Target, a STAS-like domain-containing protein from Stenotrophomonas: MGIQMTSPTSSDVFVVHDICPNTTTRPNGLVARRLLRSALRQPNAVTVDLQGVVLTPSFADEFLGVLLVELGEPAFRQAVKIVNVQGASRTLLQQVLARRAAHPFADVAAHNNLHAR

Starting design, a 65-residue minibinder: SDEILDISKRVAKEIYRELVEQVLKEYEELIKNASSDEEREEYKEELKSDLEWLEISLKELLEAQ

Predicted structure:
Amino acid sequence: MGIQMTSPTSSDVFVVHDICPNTTTRPNGLVARRLLRSALRQPNAVTVDLQGVVLTPSFADEFLGVLLVELGEPAFRQAVKIVNVQGASRTLLQQVLARRAAHPFADVAAHNNLHAR
Amino acid sequence: SDEILDISKRVAKEIYRELVEQVLKEYEELIKNASSDEEREEYKEELKSDLEWLEISLKELLEAQ
């Protein structure tokens, strides 16, 4: 059977490298977040595939940190599954999401100053 | 083994070097083209924060190995 199953499934994959031409700056993150939000489907999760994406704090925060704030953490965790996070980016992403969960409206500059010590 | 650990550290350093270069390049372009003084200063703060975070993150990664 060489048939590719193209039938609709209950989940979609958001392939960041394919959908987002640029993934380093906060403005890039805003664009990515808007695209992901328009692709969210309830009750099914959207899988965010970070294969080939080099994350920065600014992009990760605007893309997913702010989305977590917008949806609320429980809804975010049910709506978004994140896969193929490359090594060093895993720790970064975890820290960004944890910080927004704990301090959803903190100024980015104030937040970074606390860590830069 | 020690050889695998050494390779892992070299790979981590190279990944971070490339990331720093990309962050510098892209934010410097945003700074040059900023539409207001406020937007320009915001990009400068983001660049500084991103670079500081990447430096700390690399140090932690290398020490955990």

The site combines target loop residues, including T24, T25 and V54, with helical residues such as R26, P27, P57 and S58. Binder helix 1 meets it with L19, E26, Y27 and L30, and helix 2 with Y43, E46, S49, D50 and W53. All structures and binding outcomes here are predictions, with no experimental measurement behind them. Each round makes its swaps in the incumbent, the best binder so far.

## Round 1

E26→K/D50→P. Binder E26 rests against target T24, and binder D50 hydrogen-bonds to the backbone and side chain of target S58. With these swaps, the binder likely ranks below the incumbent. No reliable binding mode emerges. Proline cannot make the aspartate's bonds and may distort helix 2, though the charge reversal could also contribute.

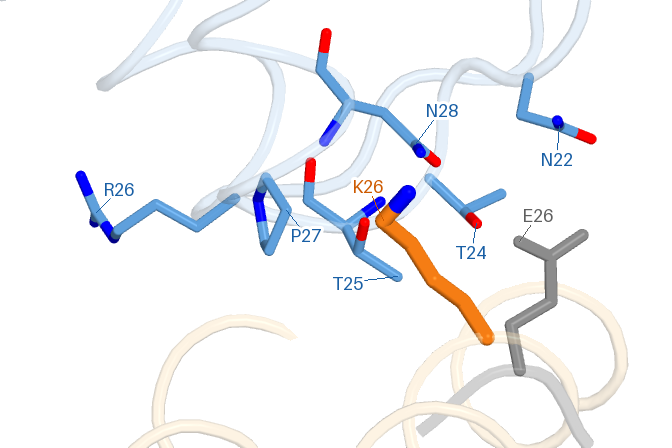
E26→K overlaid on the earlier pose near target T24, T25 and N28, with the old side chain gray, the new one orange and target residues blue. These views use one predicted model apiece and draw its polar contacts as dashes; only those that persist from model to model count as bonds in the text.

## Round 2

S49→A/D50→F. Binder S49 touches and hydrogen-bonds to target N112, while its neighbour D50 holds target S58. Checked in silico, this looks like a downgrade. The binder's placement becomes uncertain. Both swaps remove polar groups, and phenylalanine may be too bulky beside target S58.

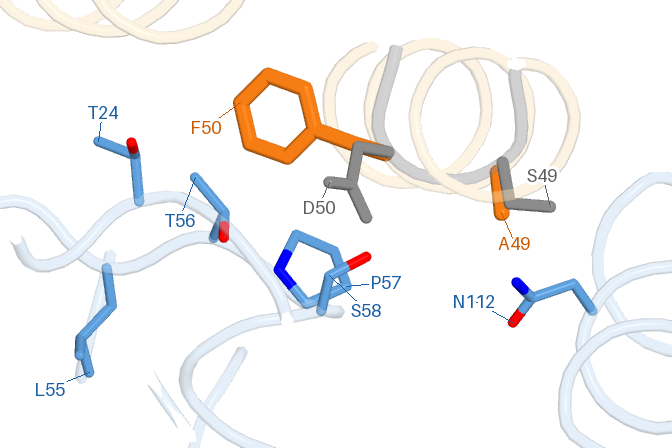
S49→A/D50→F overlaid on the earlier pose near target S58 and N112.

## Round 3

Q22→L/D50→E. Binder Q22 only grazes target T24, and binder D50 bonds to target S58. The predicted outcome is a less stable complex, with no dependable contacts to inspect. Glutamate keeps the charge but reaches one methylene farther, so side-chain length may matter; the leucine's share is unresolved.

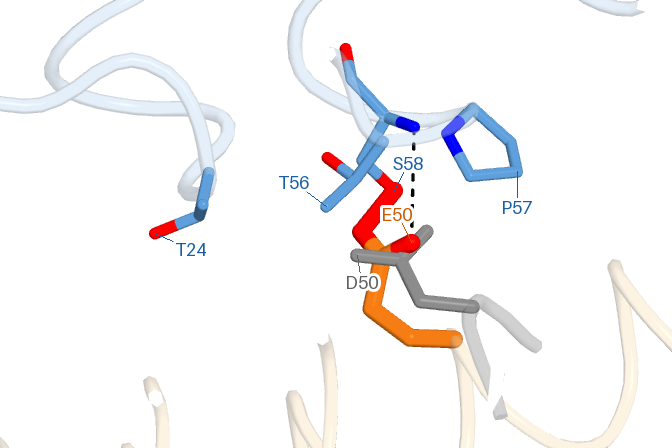
D50→E beside target T56, P57 and S58.

## Round 4

L30→W/W53→Q. Binder L30 lies against target T25 and P27, and binder W53 against target P57, L92 and H115. With this pair, the binder likely falls below the incumbent. It finds no settled position. Crowding at position 30 or the loss of a broad aromatic surface at 53 could be responsible.

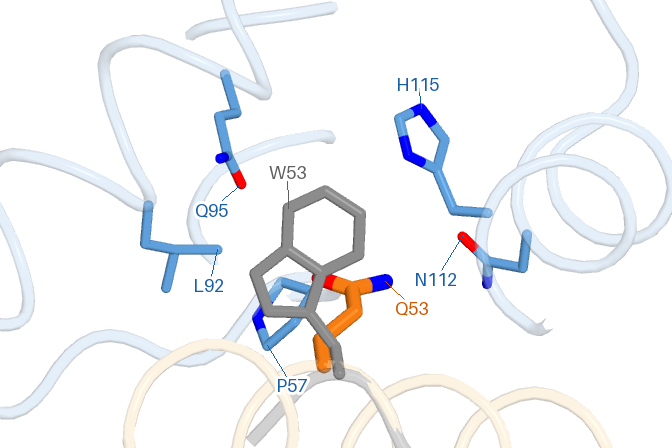
W53→Q overlaid on the earlier pose near target P57, L92 and H115.

## Round 5

D50→H/L61→I. Binder D50 bonds to target S58, whereas binder L61 has no lasting target contact. The computed check points to a poorer binder, without a trustworthy pose. Histidine is the likelier cause, since its ring copies neither the shape nor the charge of aspartate.

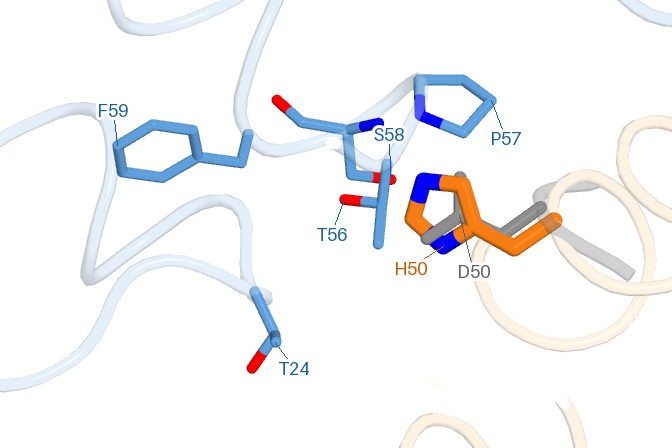
D50→H overlaid on the earlier pose near target T56, S58 and F59.

## Round 6

D50→W/W53→N. Binder D50 engages target S58, and binder W53 covers target P57, L92 and H115. The swaps are predicted to destabilize the complex. No clear arrangement results. A tryptophan one helical turn earlier probably replaces neither the hydrogen bonds nor the original ring's packing.

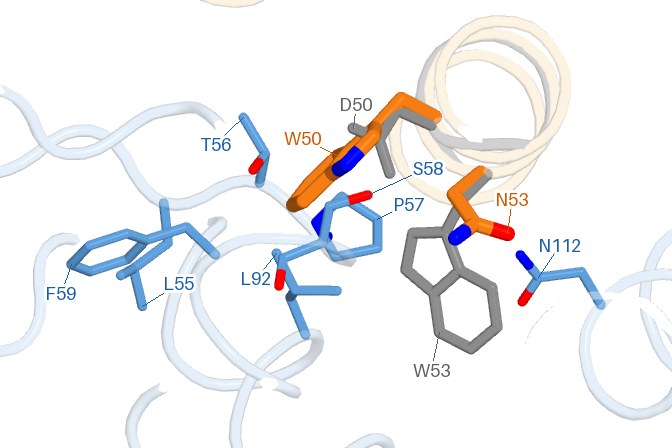
D50→W/W53→N overlaid on the earlier pose near target P57, S58 and L92.

## Round 7

S49→Y/D50→L. The outgoing residues hydrogen-bond to target N112 and S58, respectively. With these swaps, the binder is expected to trail the incumbent. Its docking is unresolved. Leucine resembles aspartate in outline but cannot accept side-chain hydrogen bonds, and tyrosine may add unwelcome bulk.

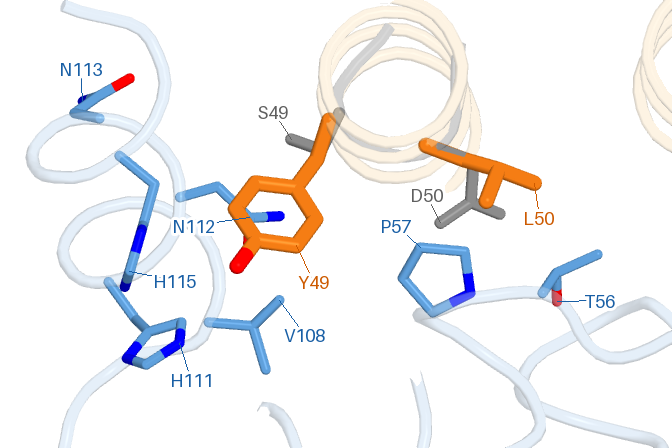
S49→Y/D50→L overlaid on the earlier pose near target P57, V108 and N112.

## Round 8

E26→N/D50→L. Binder E26 touches target T24, and binder D50 pairs with target S58. In silico, this reads as a downgrade. New contacts cannot be assigned. Leucine again offers target S58 no polar partner, a plausible cost, while asparagine shortens and neutralizes position 26.

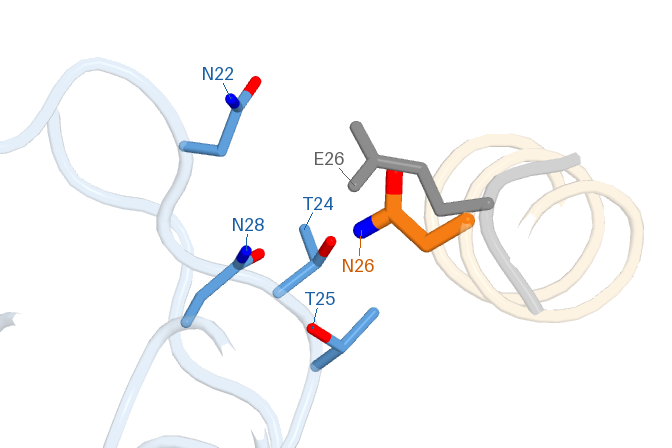
E26→N overlaid on the earlier pose near target N22, T24, T25 and N28.

## Round 9

E21→K/D50→S. Binder E21 makes no regular target contact, and binder D50 still bonds to target S58. The predicted outcome is a more stable complex, and both swaps enter the incumbent.

Binder S50 gives up those bonds and sits against target T56, while binder E46 now touches target S58. The new lysine has no steady partner. Serine may be small and polar enough to fit here, and the lysine could act through overall charge, but the contacts do not clearly explain the gain.

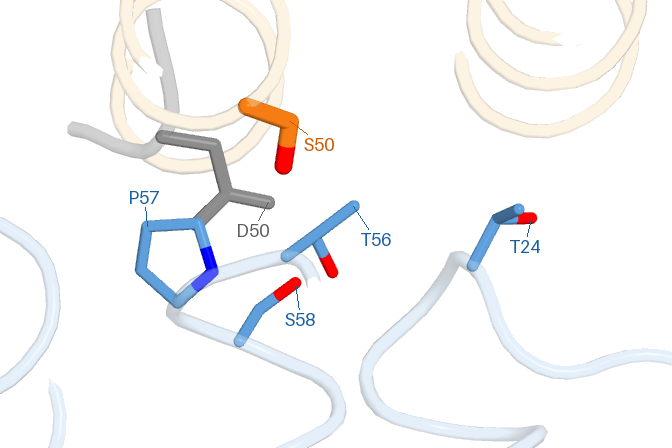
D50→S beside target T56, P57 and S58.

## Round 10

I15→K/S50→D. Binder I15 has no persistent target contact, and binder S50 touches target T56. With these swaps, the binder likely ranks above the incumbent and replaces it.

Binder K15 hydrogen-bonds to the backbone of target G52. The restored aspartate keeps the contact with target T56 and recovers the bonds to S58. Binder L54 also meets target T56, and binder E46 trades target S58 for V108. The added hydrogen bonds may explain the gain, though neither swap is isolated.

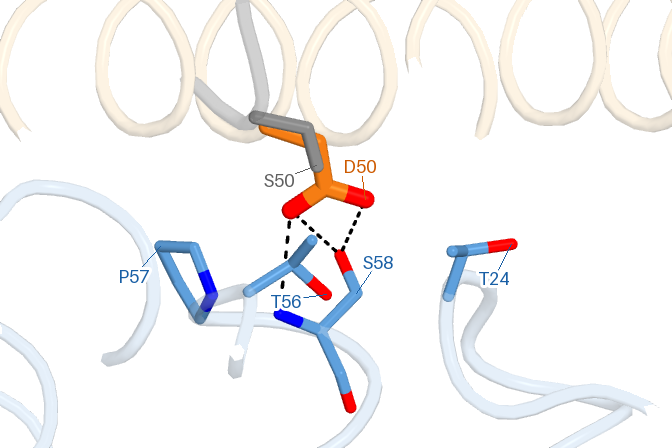
S50→D beside target T56, P57 and S58.

## Round 11

D50→E/E60→A. Binder D50 contacts target T56 and S58, while binder E60 merely brushes target A88. Checked computationally, this looks like a large downgrade, with no credible pose. Since the glutamate at 60 offers so little contact, the extra length at 50 is the stronger suspect, echoing round 3.

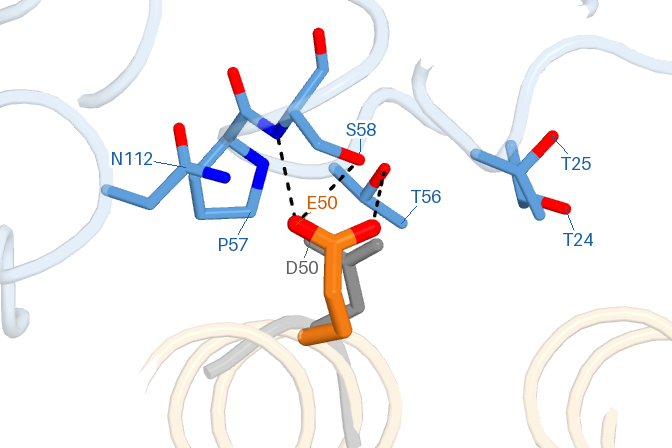
D50→E among target T24, T56 and S58.

## Round 12

E26→Q/D50→L. In the incumbent, E26 lies against target T25 and hydrogen-bonds to target T25 and N28; binder D50 engages target T56 and S58. The modelled complex is strongly destabilized and its geometry uncertain. Removing both carboxylates probably weakens polar attachment through both helices.

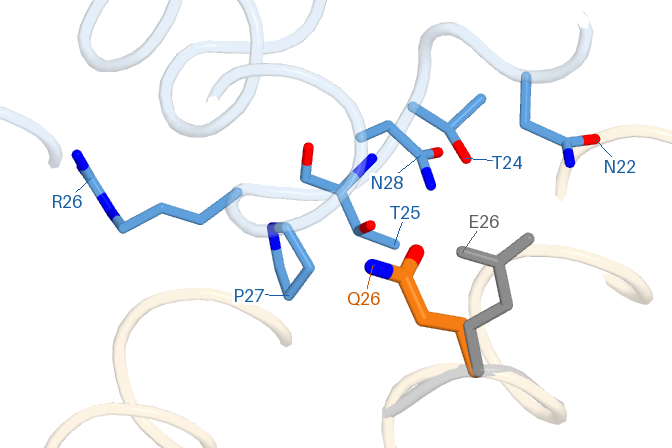
E26→Q overlaid on the earlier pose near target T24, T25 and N28.

## Round 13

Y16→F/Q22→K. Binder Y16 leans on target V54, and binder Q22 hydrogen-bonds to target N22 and T24. With this pair, the binder likely ranks alongside the incumbent, which stays.

Phenylalanine keeps the contact with target V54, suggesting the hydroxyl is dispensable. Lysine bonds to target N22 and rests on T24. Elsewhere, new packing against target A116 and G87 may offset lost hydrogen bonds to target N28 and the R26 backbone.

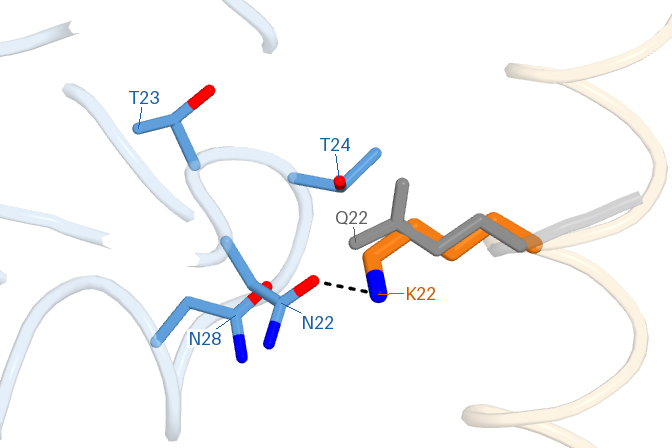
Q22→K beside target N22, T23 and T24.

## Round 14

E26→A/W53→S. Binder E26 bonds to target T25 and N28, and binder W53 spans target P57, A88 and L92. The in silico check suggests a downgrade.

The binder shifts, with alanine touching only target T25 and serine only target P57. Binder Y27 loses its hold on target T25 and the R26 backbone. Fresh contacts with target T24 and S58 apparently cannot make up for the missing hydrogen bonds and aromatic surface.

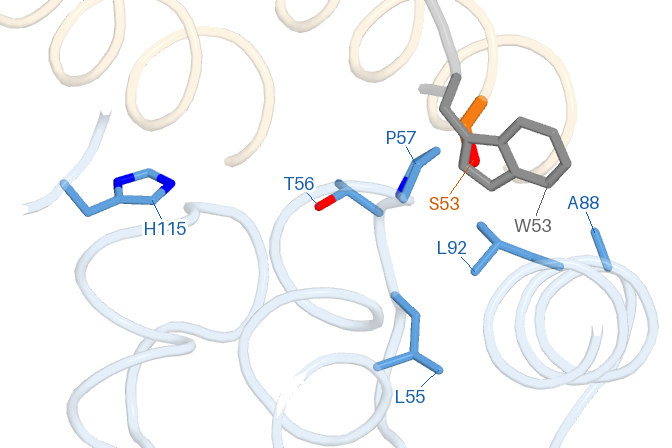
W53→S near target P57, A88 and L92.

## Round 15

D50→H/L54→K. Both outgoing residues touch target T56, and the aspartate also bonds to target S58. The predicted outcome is a far less stable complex, with no well-defined placement. Histidine may fit poorly, as suspected in round 5, and lysine puts a charge where a nonpolar side chain sat.

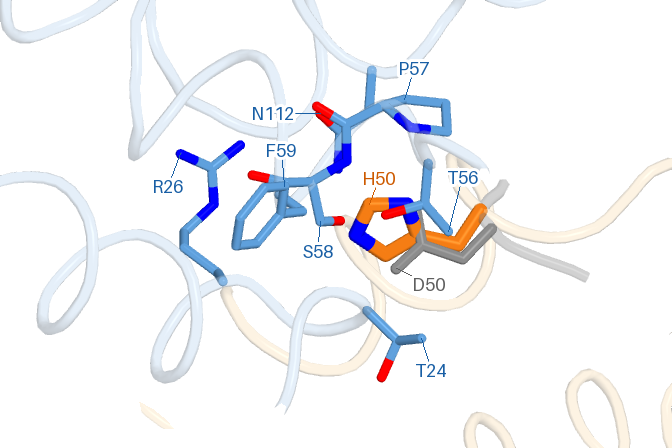
D50→H overlaid on the earlier pose near target R26, T56 and S58.

## Round 16

E46→M/S49→A. Binder E46 forms a salt bridge with target R26 and lies against both it and target V108. Binder S49 touches target N112 and bonds to its backbone. With these swaps, the binder likely ranks far above the incumbent, and both are carried forward.

The pose shifts. Binder M46 lies across target R26 and P27, while binder A49 just skims target V108. Binder L19 gains target T56, binder V23 gains target T25, and binder E26 bonds to the backbone of target T23. Binder K15, Y16 and Q22 lose their contacts with target G52, V54 and N22, respectively.

Flexible, nonpolar methionine may suit the arginine's aliphatic stem and the proline ring, while alanine favors a helix and may release the tether to target N112. Together they seem to let the binder settle more snugly against the target's T23–T25 loop.

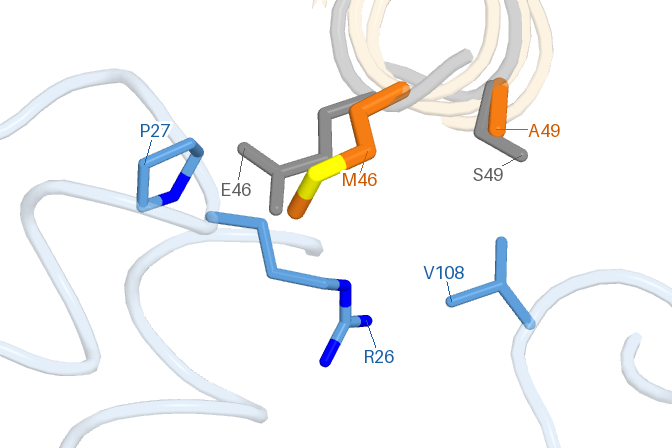
E46→M/S49→A near target R26, P27 and V108, with the old binder overlaid on the new pose.

## Round 17

L30→Q/D50→M. Binder L30 rests on target P27; binder D50 now bonds to target S58 and the backbone of target R26. Checked in silico, this looks like a steep downgrade. No reliable pose remains. Methionine probably cannot sustain those bonds, and glutamine is a more polar neighbour for the proline ring.

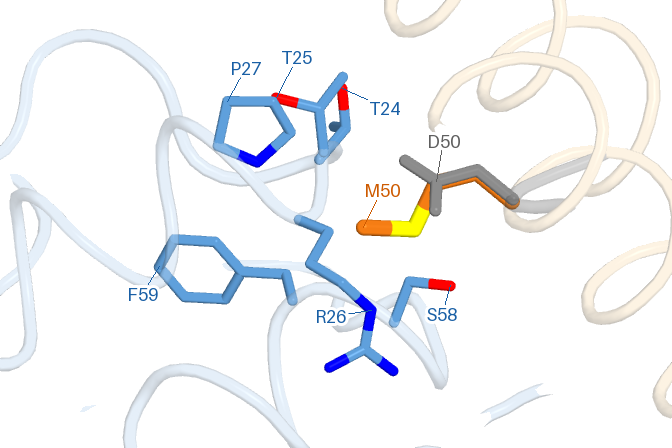
D50→M overlaid on the earlier pose near target R26 and S58.

## Round 18

E26→D/L54→F. Binder E26 hydrogen-bonds to the backbone of target T23, T24 and T25 and the side chains of target T24, T25 and N28. Binder L54 touches target T56. The swaps are predicted to destabilize the complex greatly, leaving its contacts undefined. Aspartate may be too short for that network, or phenylalanine too large for its space.

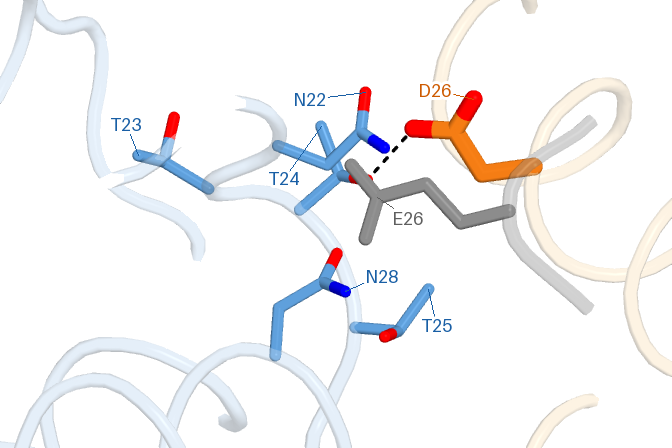
E26→D beside target T23, T24, T25 and N28.

## Round 19

L19→N/L54→F. Binder L19 sits against target V54 and T56, and binder L54 shares the latter. With this pair, the binder likely ranks far below the incumbent. It cannot be placed with confidence. Asparagine may weaken nonpolar packing, but the phenylalanine shared with round 18 could account for both results.

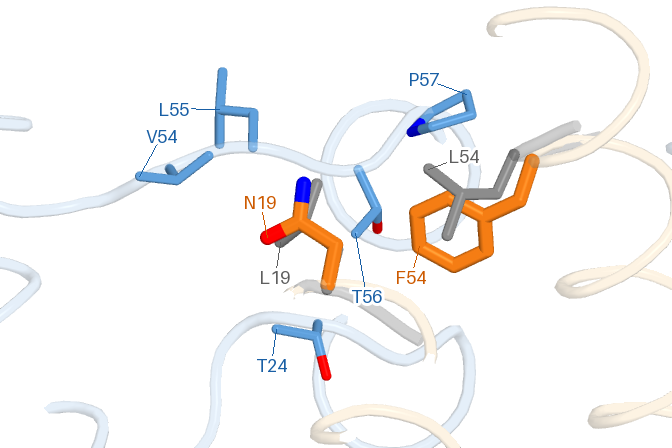
L19→N/L54→F overlaid on the earlier pose near target V54 and T56.

## What the target wants

The best design comes from round 16. It carries I15→K/E21→K/E46→M/S49→A, has a confidently modelled interface, and is predicted to bind far better than the start.

Final sequence: SDEILDISKRVAKEKYRELVKQVLKEYEELIKNASSDEEREEYKEMLKADLEWLEISLKELLEAQ

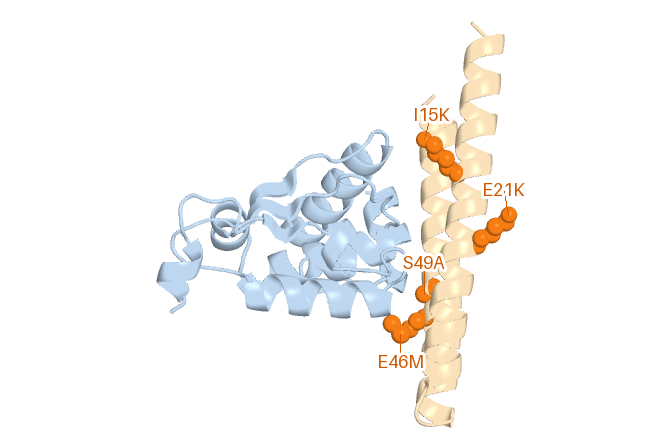
The final complex, with the target pale blue, the binder pale orange and side chains that differ from the start as orange spheres.

The predictions favor two acidic anchors of different lengths. Binder E26 reaches the target's T23–T25 loop and N28, while binder D50 bonds to target S58 and the R26 backbone. Serine is the only replacement at 50 found in an improved design, and aspartate returns in the next improvement.

Around these anchors, the predictions favor nonpolar and aromatic packing. Binder Y27, L30, Y43 and M46 surround target P27; binder W53 covers target P57, S58 and D61; and binder L19 and L54 meet target T56. Binder Q22 and V23 add packing against target T24. Methionine at 46 together with alanine at 49 is preferred even at the cost of a salt bridge.

Because the swaps come in pairs, individual costs remain inferences. On that footing, the predictions argue against proline or larger side chains at binder position 50, replacing the glutamate at 26, shrinking the tryptophan at 53, and exchanging the leucines at 19, 30 and 54 for polar or bulkier residues.